# Editing a minibinder against an SRPBCC domain-containing protein

The starting design is an 81-residue helical minibinder, and its target is an SRPBCC domain-containing protein from a Caldilineaceae bacterium.

Target: MSNASQQMERLSDREFVIKRTFAAARPLVWQAWSECEHLQHWWAPTDWSMPICKMDFRVGGTWHYCMKGLMPDGTEMESWGLTVYQEIVAPERFVALDQFADAAGNVSAEMPKMLNTVTFTALDDQTQVTSLTEFASGADLETVIKMGMEEGVTQSWDKLAAHLAQIRP

Starting design: MNIENMTKKELRELILELLMEMLDNASKEMAKEIRFSFYMYNYAYDIASGDDKDEEDKKILRKMVETIAKLLKKAIERKKQ

The predicted pose of the binder on its target:
């Protein structure tokens, strides 16, 4: 499978879009974004894992998860997220507010929030995923880009492509 | 620099400052280190928001300072090559 079809573009001072075609049918790609048994394989970047994933995939539901990885000196690091689902039109799109959080589910008030609109377009036996991310400010987008958002998403979506290749019929 | 007596907030601010300086100097070959920056930023922020008397948290933050300082040195050395 090739990621030559992946496109990443800044659409405005506060909006970023990623588009990629995955070689799997839409129902499977939708499941990979909406079920913990799939998310735990691909969401975390390379060399990280997701040991905790608690998801209620419905409007008003949440996804509370922990990713774990190692610093170069071998010290463990944790990163917690809390996502709130605002719209779900299965299997076509959802809108979710991605937030940094802690283990107790408290949202990190000073960390950037990302409003994601994820759209799944069936293209024969493949699926084009379009992820539009809106930040509260241009400063938030600039900070996240400088911190390597593009590289991180690319690594995660490469893991997704590999996961789909492994599990598709 | 003497980081032993810094508060968690002071350590978080130093981590962010060093991290931004490392990113200003990092090359494309440091893609893994750049990606860690995002999670280091989040992790430092989470740890610093808790009780300032938590010495285990401060130990972690001081280790992060040391790790990022080494990454910054690596980035500067690669930039000169």

The binder's second helix makes most of the contacts, lying across target strands, loops and helical residues. Its first helix reaches the target's Lys146 and Met147, and its third meets Met71, Asp73 and Thr75.

All structures and binding outcomes here come from prediction, not measurement. Each mutant is compared with the reference, the best design so far. Edited residues belong to the binder, and the partners they touch belong to the target.

## Y43D

Tyr43, in helix 2, rests against Met77 and Glu78 and hydrogen-bonds to the Glu76 backbone. Predicted outcome: a gain of affinity, making this mutant the reference. Asp43 keeps the packing and bonds to the Glu78 backbone instead. The shorter side chain may fit this strand better, despite the nearby like charge.

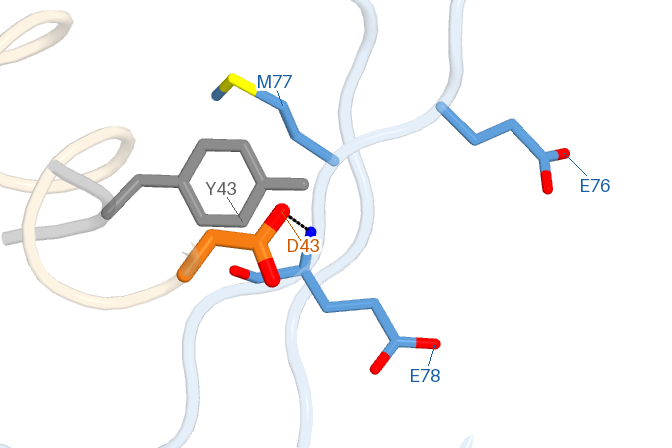
Y43D beside target Glu76, Met77 and Glu78, with the old side chain gray, the new one orange and target residues blue. Here and below, any dashes link polar atoms that lie close in one sampled model; the text goes by what most predictions agree on, which may be fewer bonds.

## K32R, R35Y and F36R

In the new reference, Lys32 has no stable partner, Arg35 bonds to the backbone of Met147 and Gly148, and Phe36 touches Met71, Pro72 and Met77. Predicted binding worsens sharply, and the binder cannot be placed reliably. Losing arginine's bonds or putting charge on a nonpolar patch could each be responsible.

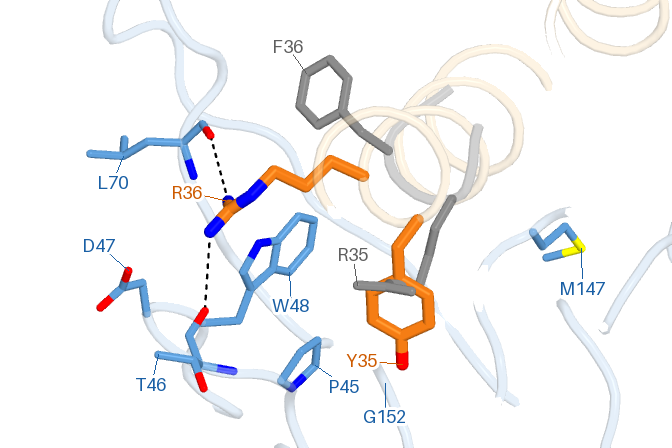
R35Y and F36R near target Trp48, Leu70 and Met147.

## F36L

Consider F36L alone, which removes the ring lying against Met71, Pro72 and Met77. It tends to worsen modelled binding greatly, again leaving the placement uncertain. Leucine preserves the nonpolar character, so this reference may depend on the ring's size or shape.

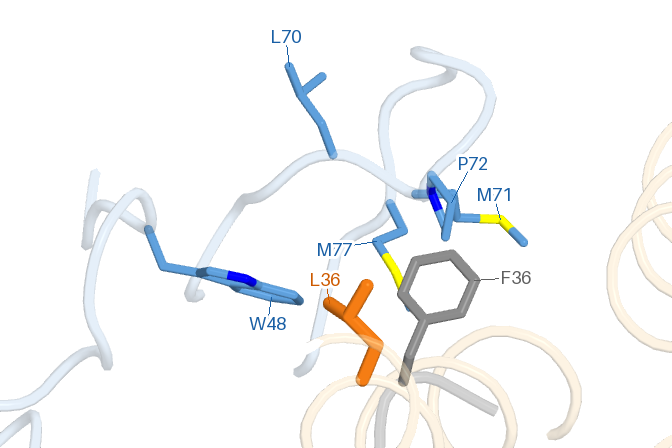
F36L beside target Met71, Pro72 and Met77.

## Y45F, S49A and T67H

Tyr45 contacts Asp102 and Ser108, Ser49 grazes Asp102, and Thr67, in helix 3, meets Pro72. For this mutant, predicted binding is higher, and all three edits enter the reference. Phe45 adds Ala101 and Val107, while Ala49 and His67 keep their predecessors' partners. Dropping the hydroxyl may let the ring settle closer, though no edit is isolated.

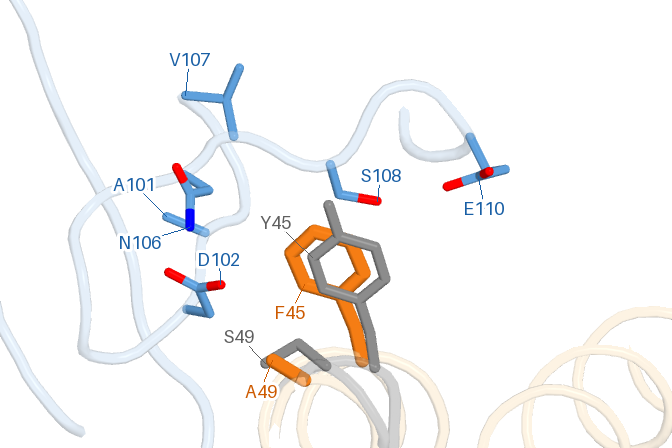
Y45F and S49A near target Ala101, Asp102, Val107 and Ser108.

## A31Q, F38Y and F45Y

Ala31 skims Lys146 through Gly148, Phe38 sits on Met111, Thr143 and Met147, and Phe45 covers Ala101, Asp102, Val107 and Ser108. Our model suggests that these edits strongly hinder recognition. Gln31 only brushes Glu151, Tyr38 shifts toward Phe100, and Tyr45 retains just Ser108. Hydroxyls may suit these largely nonpolar sites poorly.

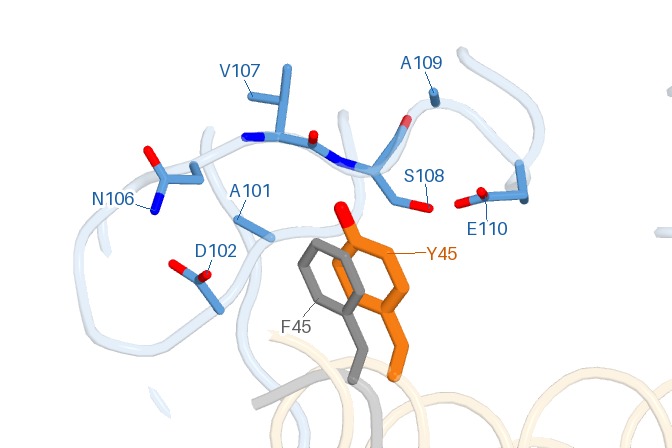
F45Y near target Ala101, Val107 and Ser108.

## I34L, F36E and K63E

Ile34 touches Lys146 and Met147, while Phe36 now spans Trp48, Leu70, Met71, Pro72 and Met77. Lys63 forms a salt bridge with Asp73 and bonds to Thr75. Predicted outcome: a loss of affinity. Leu34 keeps its partners, but Glu36 scarcely reaches the target and Glu63 disengages. The two acids are the likelier cause, sacrificing nonpolar packing and a charge pair.

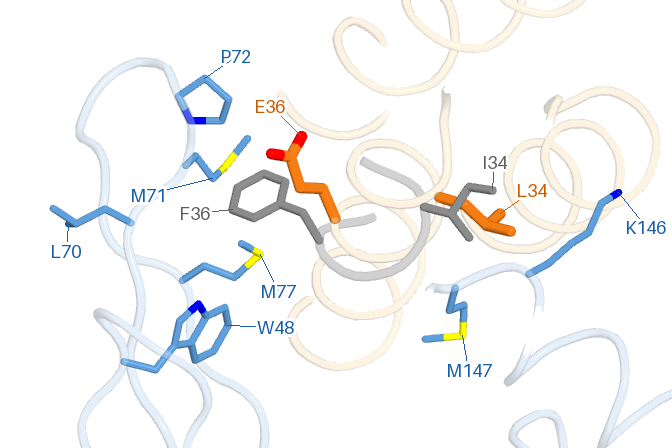
F36E and I34L with target Pro72, Met77, Lys146 and Met147.

## R35M

Arg35 lies against Met147 and hydrogen-bonds to the backbone there and at Gly148. Modelled binding with R35M worsens greatly. Met35 reaches Pro45, Glu151 and Gly152 and makes a backbone-to-backbone bond with Met147. Its side chain cannot donate hydrogen bonds, however, which probably explains the loss.

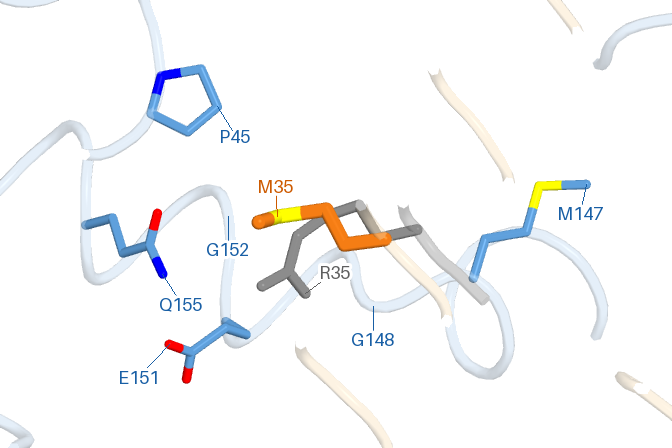
R35M near target Met147, Gly148, Glu151 and Gly152.

## Y41F, D46N and M64I

Tyr41 bonds to Glu110 and touches Met111, and Met64 meets Met71. Asp46 bonds to the Ala103 backbone, close to the like charges of Glu78 and Asp102. Together, the edits tend to weaken predicted binding severely. Phe41 and Ile64 still pack, but the hydrogen bonds from positions 41 and 46 vanish. Those bonds may matter more than relieving repulsion.

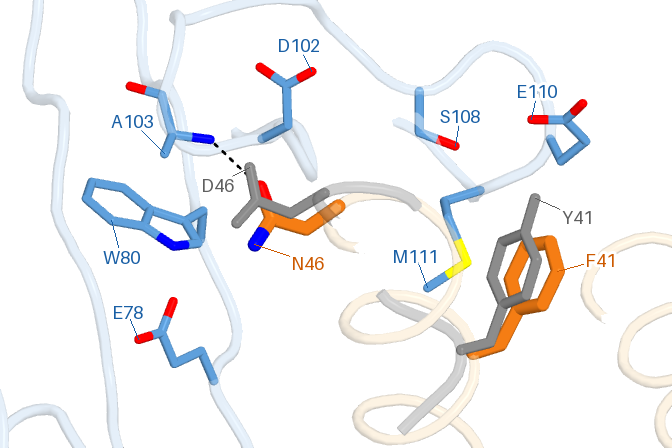
D46N and Y41F near target Asp102, Ala103, Glu110 and Met111.

## D46E

This edit lengthens the acid that rests on Asp102 and bonds to the Ala103 backbone. For D46E, computed binding is much lower. Glu46 bonds to Trp80 instead, while Tyr41 loses its Glu110 bond and Phe45 leaves Ala101 and Val107. With charge unchanged, the extra length seems to disturb the local fit.

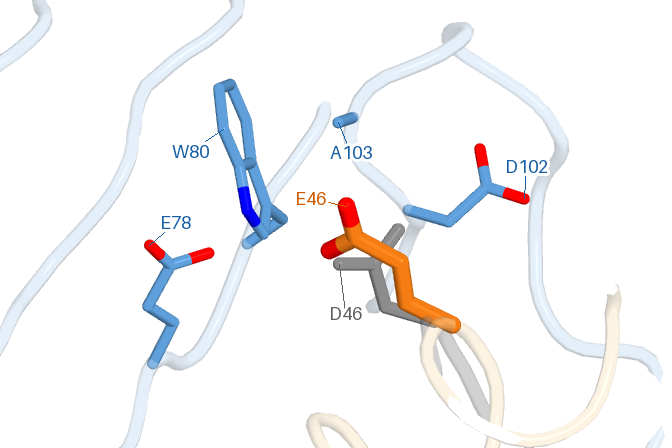
D46E among target Glu78, Trp80, Asp102 and Ala103.

## A31K, I34N and D46Q

Ala31 lightly touches Lys146 through Gly148, Ile34 leans on Lys146 and Met147, and Asp46 holds the Ala103 backbone. Our model suggests that these edits greatly impair recognition. The binder shifts, Lys31 and Asn34 find no lasting partners, and Gln46 keeps only Asp102. Loosening both ends of the helix's contact surface may allow the movement.

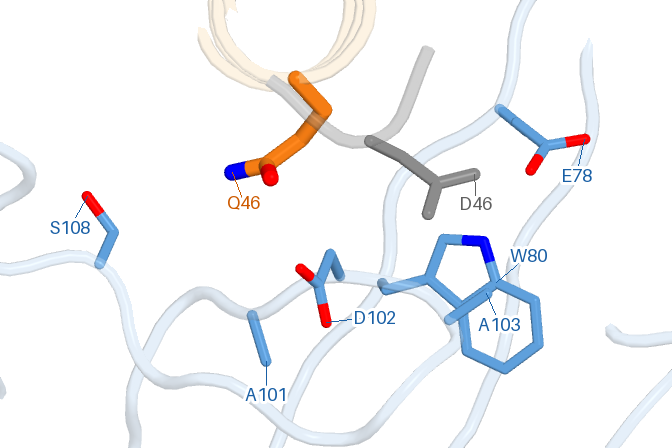
D46Q near target Trp80, Asp102 and Ala103.

## A31S, F36I, I60K and M64I

Ala31 skims Lys146 through Gly148, and Phe36 covers the patch around Pro72 and Met77. In helix 3, Ile60 lacks a regular partner and Met64 touches Met71. Predicted outcome: a gain of affinity, and all four edits join the reference. Ser31 and Ile64 preserve the old contacts, Ile36 keeps Pro72 and Met77, and Lys60 bonds to the Glu76 backbone. That bond may help, as may Met40 newly meeting Pro72, but the credit cannot be divided.

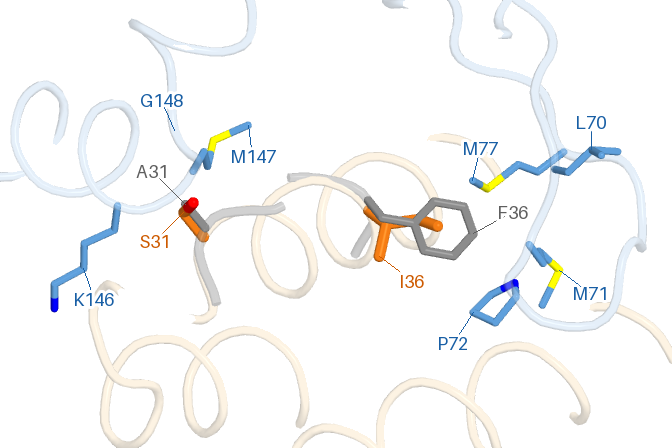
F36I and A31S with target Pro72, Met77, Lys146 and Met147.

## I34S

Ile34 presses against Lys146 and Met147. Predicted binding with I34S roughly holds, and the reference stays. Ser34 makes only glancing contact, but the binder's Leu23 picks up Met147. Neighbors may compensate for the missing bulk.

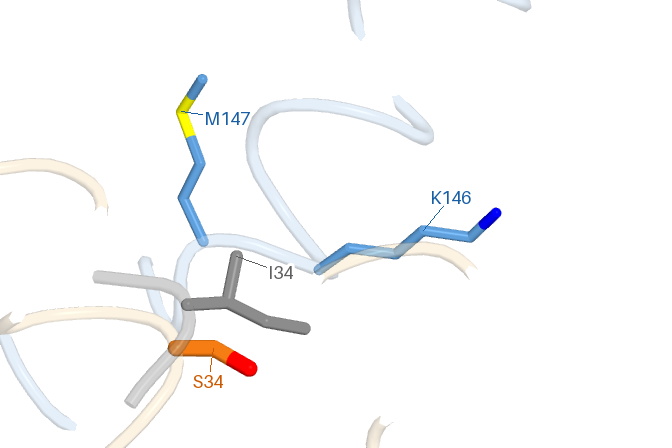
I34S beside target Lys146 and Met147.

## N42Y

Consider Asn42, midway along helix 2, which bonds to Ser79 and the Trp80 backbone and touches Phe100. N42Y tends to worsen modelled binding drastically, and no dependable binding arrangement emerges. A large ring probably cannot fit here or reproduce the amide's bonds.

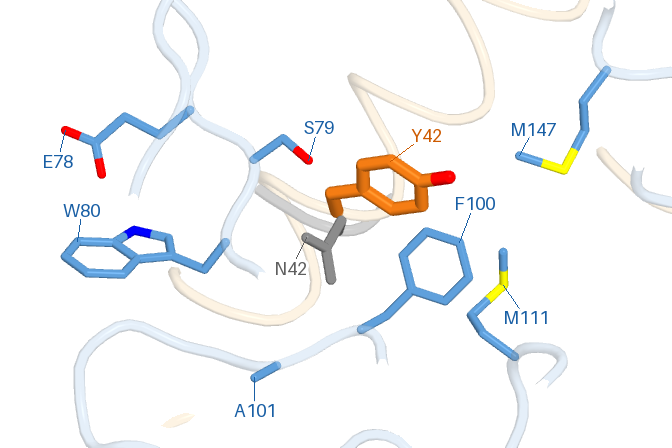
N42Y near target Ser79, Trp80 and Phe100.

## F38M, N42K and F45T

Phe38 lies on Met111, Thr143 and Met147, Asn42 bonds to Ser79 and Trp80, and Phe45 covers the region around Val107. For this mutant, predicted binding is far lower, with no trustworthy placement. The lost amide is a plausible cause, given N42Y, but two rings disappear as well.

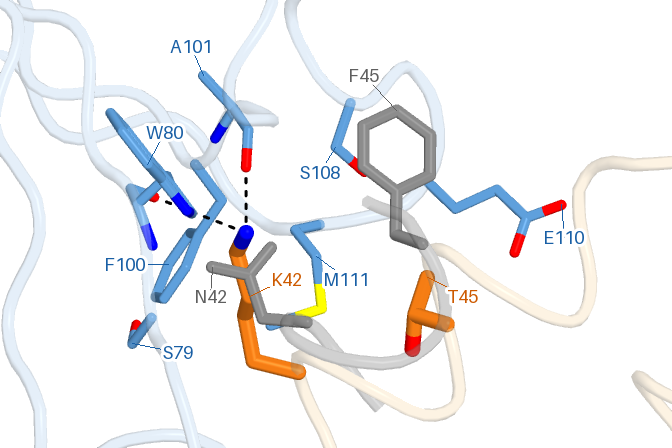
N42K and F45T near target Ser79, Trp80, Ala101 and Ser108.

## I36L

Ile36 contacts Pro72 and Met77. Our model suggests that I36L has little effect on recognition, and isoleucine stays. Leu36 keeps both partners. The same residue fared badly in F36L, so the intervening edits may have made the interface less dependent on this position.

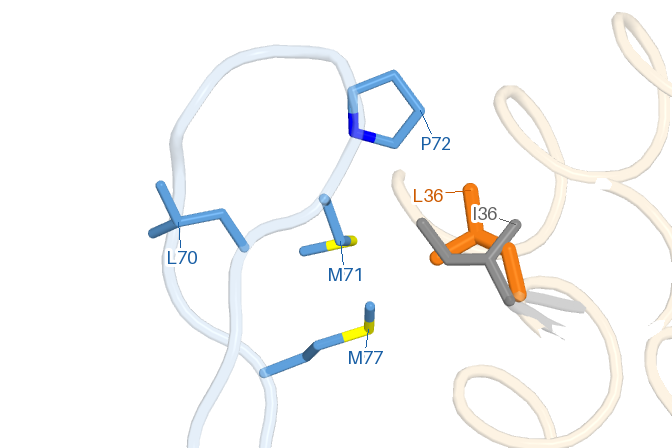
I36L beside target Pro72 and Met77.

## R35K, F38L, D46S and I64F

Arg35 and Asp46 bond to the target backbone, Phe38 touches Met111, Thr143 and Met147, and Ile64 meets Met71. Predicted outcome: a large loss of affinity. Lys35 and Ser46 lose those bonds and Leu38 loses Thr143, although Phe64 adds Met77. Positive charge alone apparently cannot reproduce arginine's contacts, but the blame may be shared.

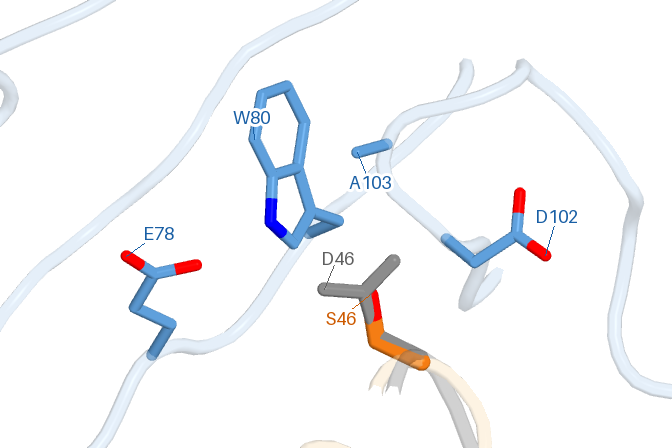
D46S near target Trp80, Asp102 and Ala103.

## I34V, F38M, Y39W and H67F

Ile34 and Phe38 flank Met147, Tyr39 touches Pro45, Trp48, Met67, Met77 and Ser79, and the binder's His67 now bonds to Asp73. Computed binding with these edits worsens greatly. Val34 keeps its partners, but Met38 loses Thr143, Trp39 loses the target's Met67, and Phe67 retains only Met71. Several imperfect fits may add up.

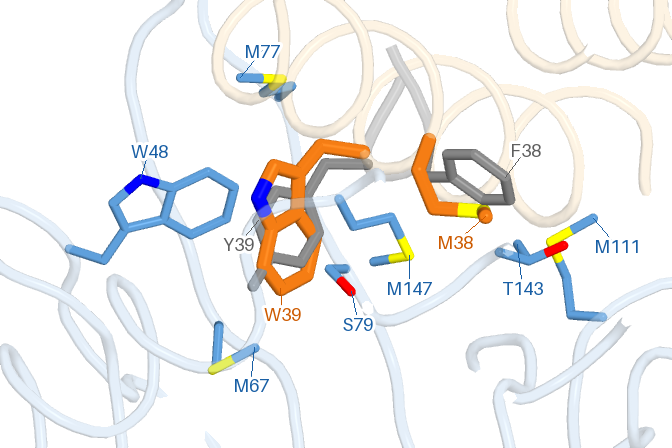
Y39W and F38M with target Trp48, Met67, Met111 and Thr143.

## Y39M

Consider Y39M, which replaces the ring nestled among Pro45, Trp48, Met67, Met77 and Ser79. It tends to worsen predicted binding. Met39 loses Pro45 and Met67, suggesting that tyrosine's shape fills this site better.

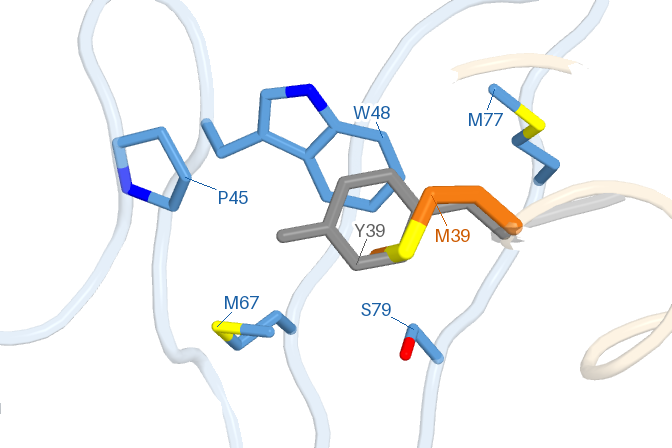
Y39M among target Pro45, Trp48, Met67, Met77 and Ser79.

## The final design

The best design carries A31S, F36I, Y43D, Y45F, S49A, I60K, M64I and T67H. Its predicted binding is far better than the starting design's, and its interface is modelled with confidence.

Final design: MNIENMTKKELRELILELLMEMLDNASKEMSKEIRISFYMYNDAFDIAAGDDKDEEDKKKLRKIVEHIAKLLKKAIERKKQ

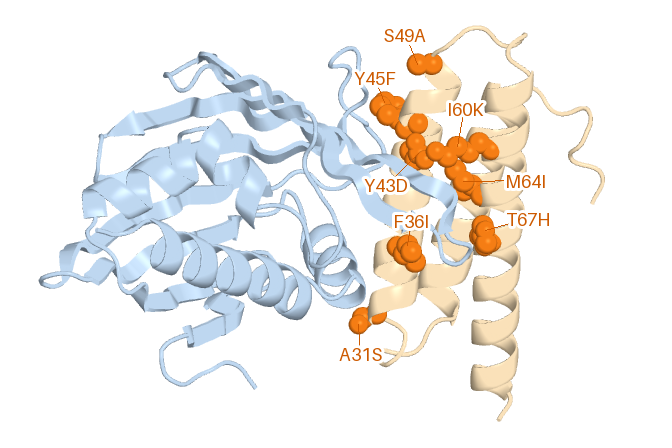
The final complex, with the target pale blue, the binder pale orange and side chains that differ from the start as orange spheres.

## What the target wants

The predictions favor a central helix with closely fitted polar side chains: Arg35 for the backbone of Met147 and Gly148, Asn42 for Ser79 and Trp80, and Asp46 for the Ala103 backbone. Every mutant altering any of them does much worse in the model, even with a similar residue. Asp43 is also preferred to tyrosine, so nearby like charge is not enough reason to reject an acid.

Between these, the model favors Tyr39 against Trp48 and Met67. Support for Phe38 on Met147, Tyr41 at Glu110 and Phe45 near Val107 comes from combined edits, as does support for helix 3's Lys60, Lys63 and His67 along Asp73 to Glu76. Position 36 suits a nonpolar residue, with the choice depending on the other edits, while position 34 tolerates serine.

The predictions argue against bulk at 42, extra length at 46 and, less directly, charge at 36, an acid at 63 and hydroxyls on the rings at 38 and 45.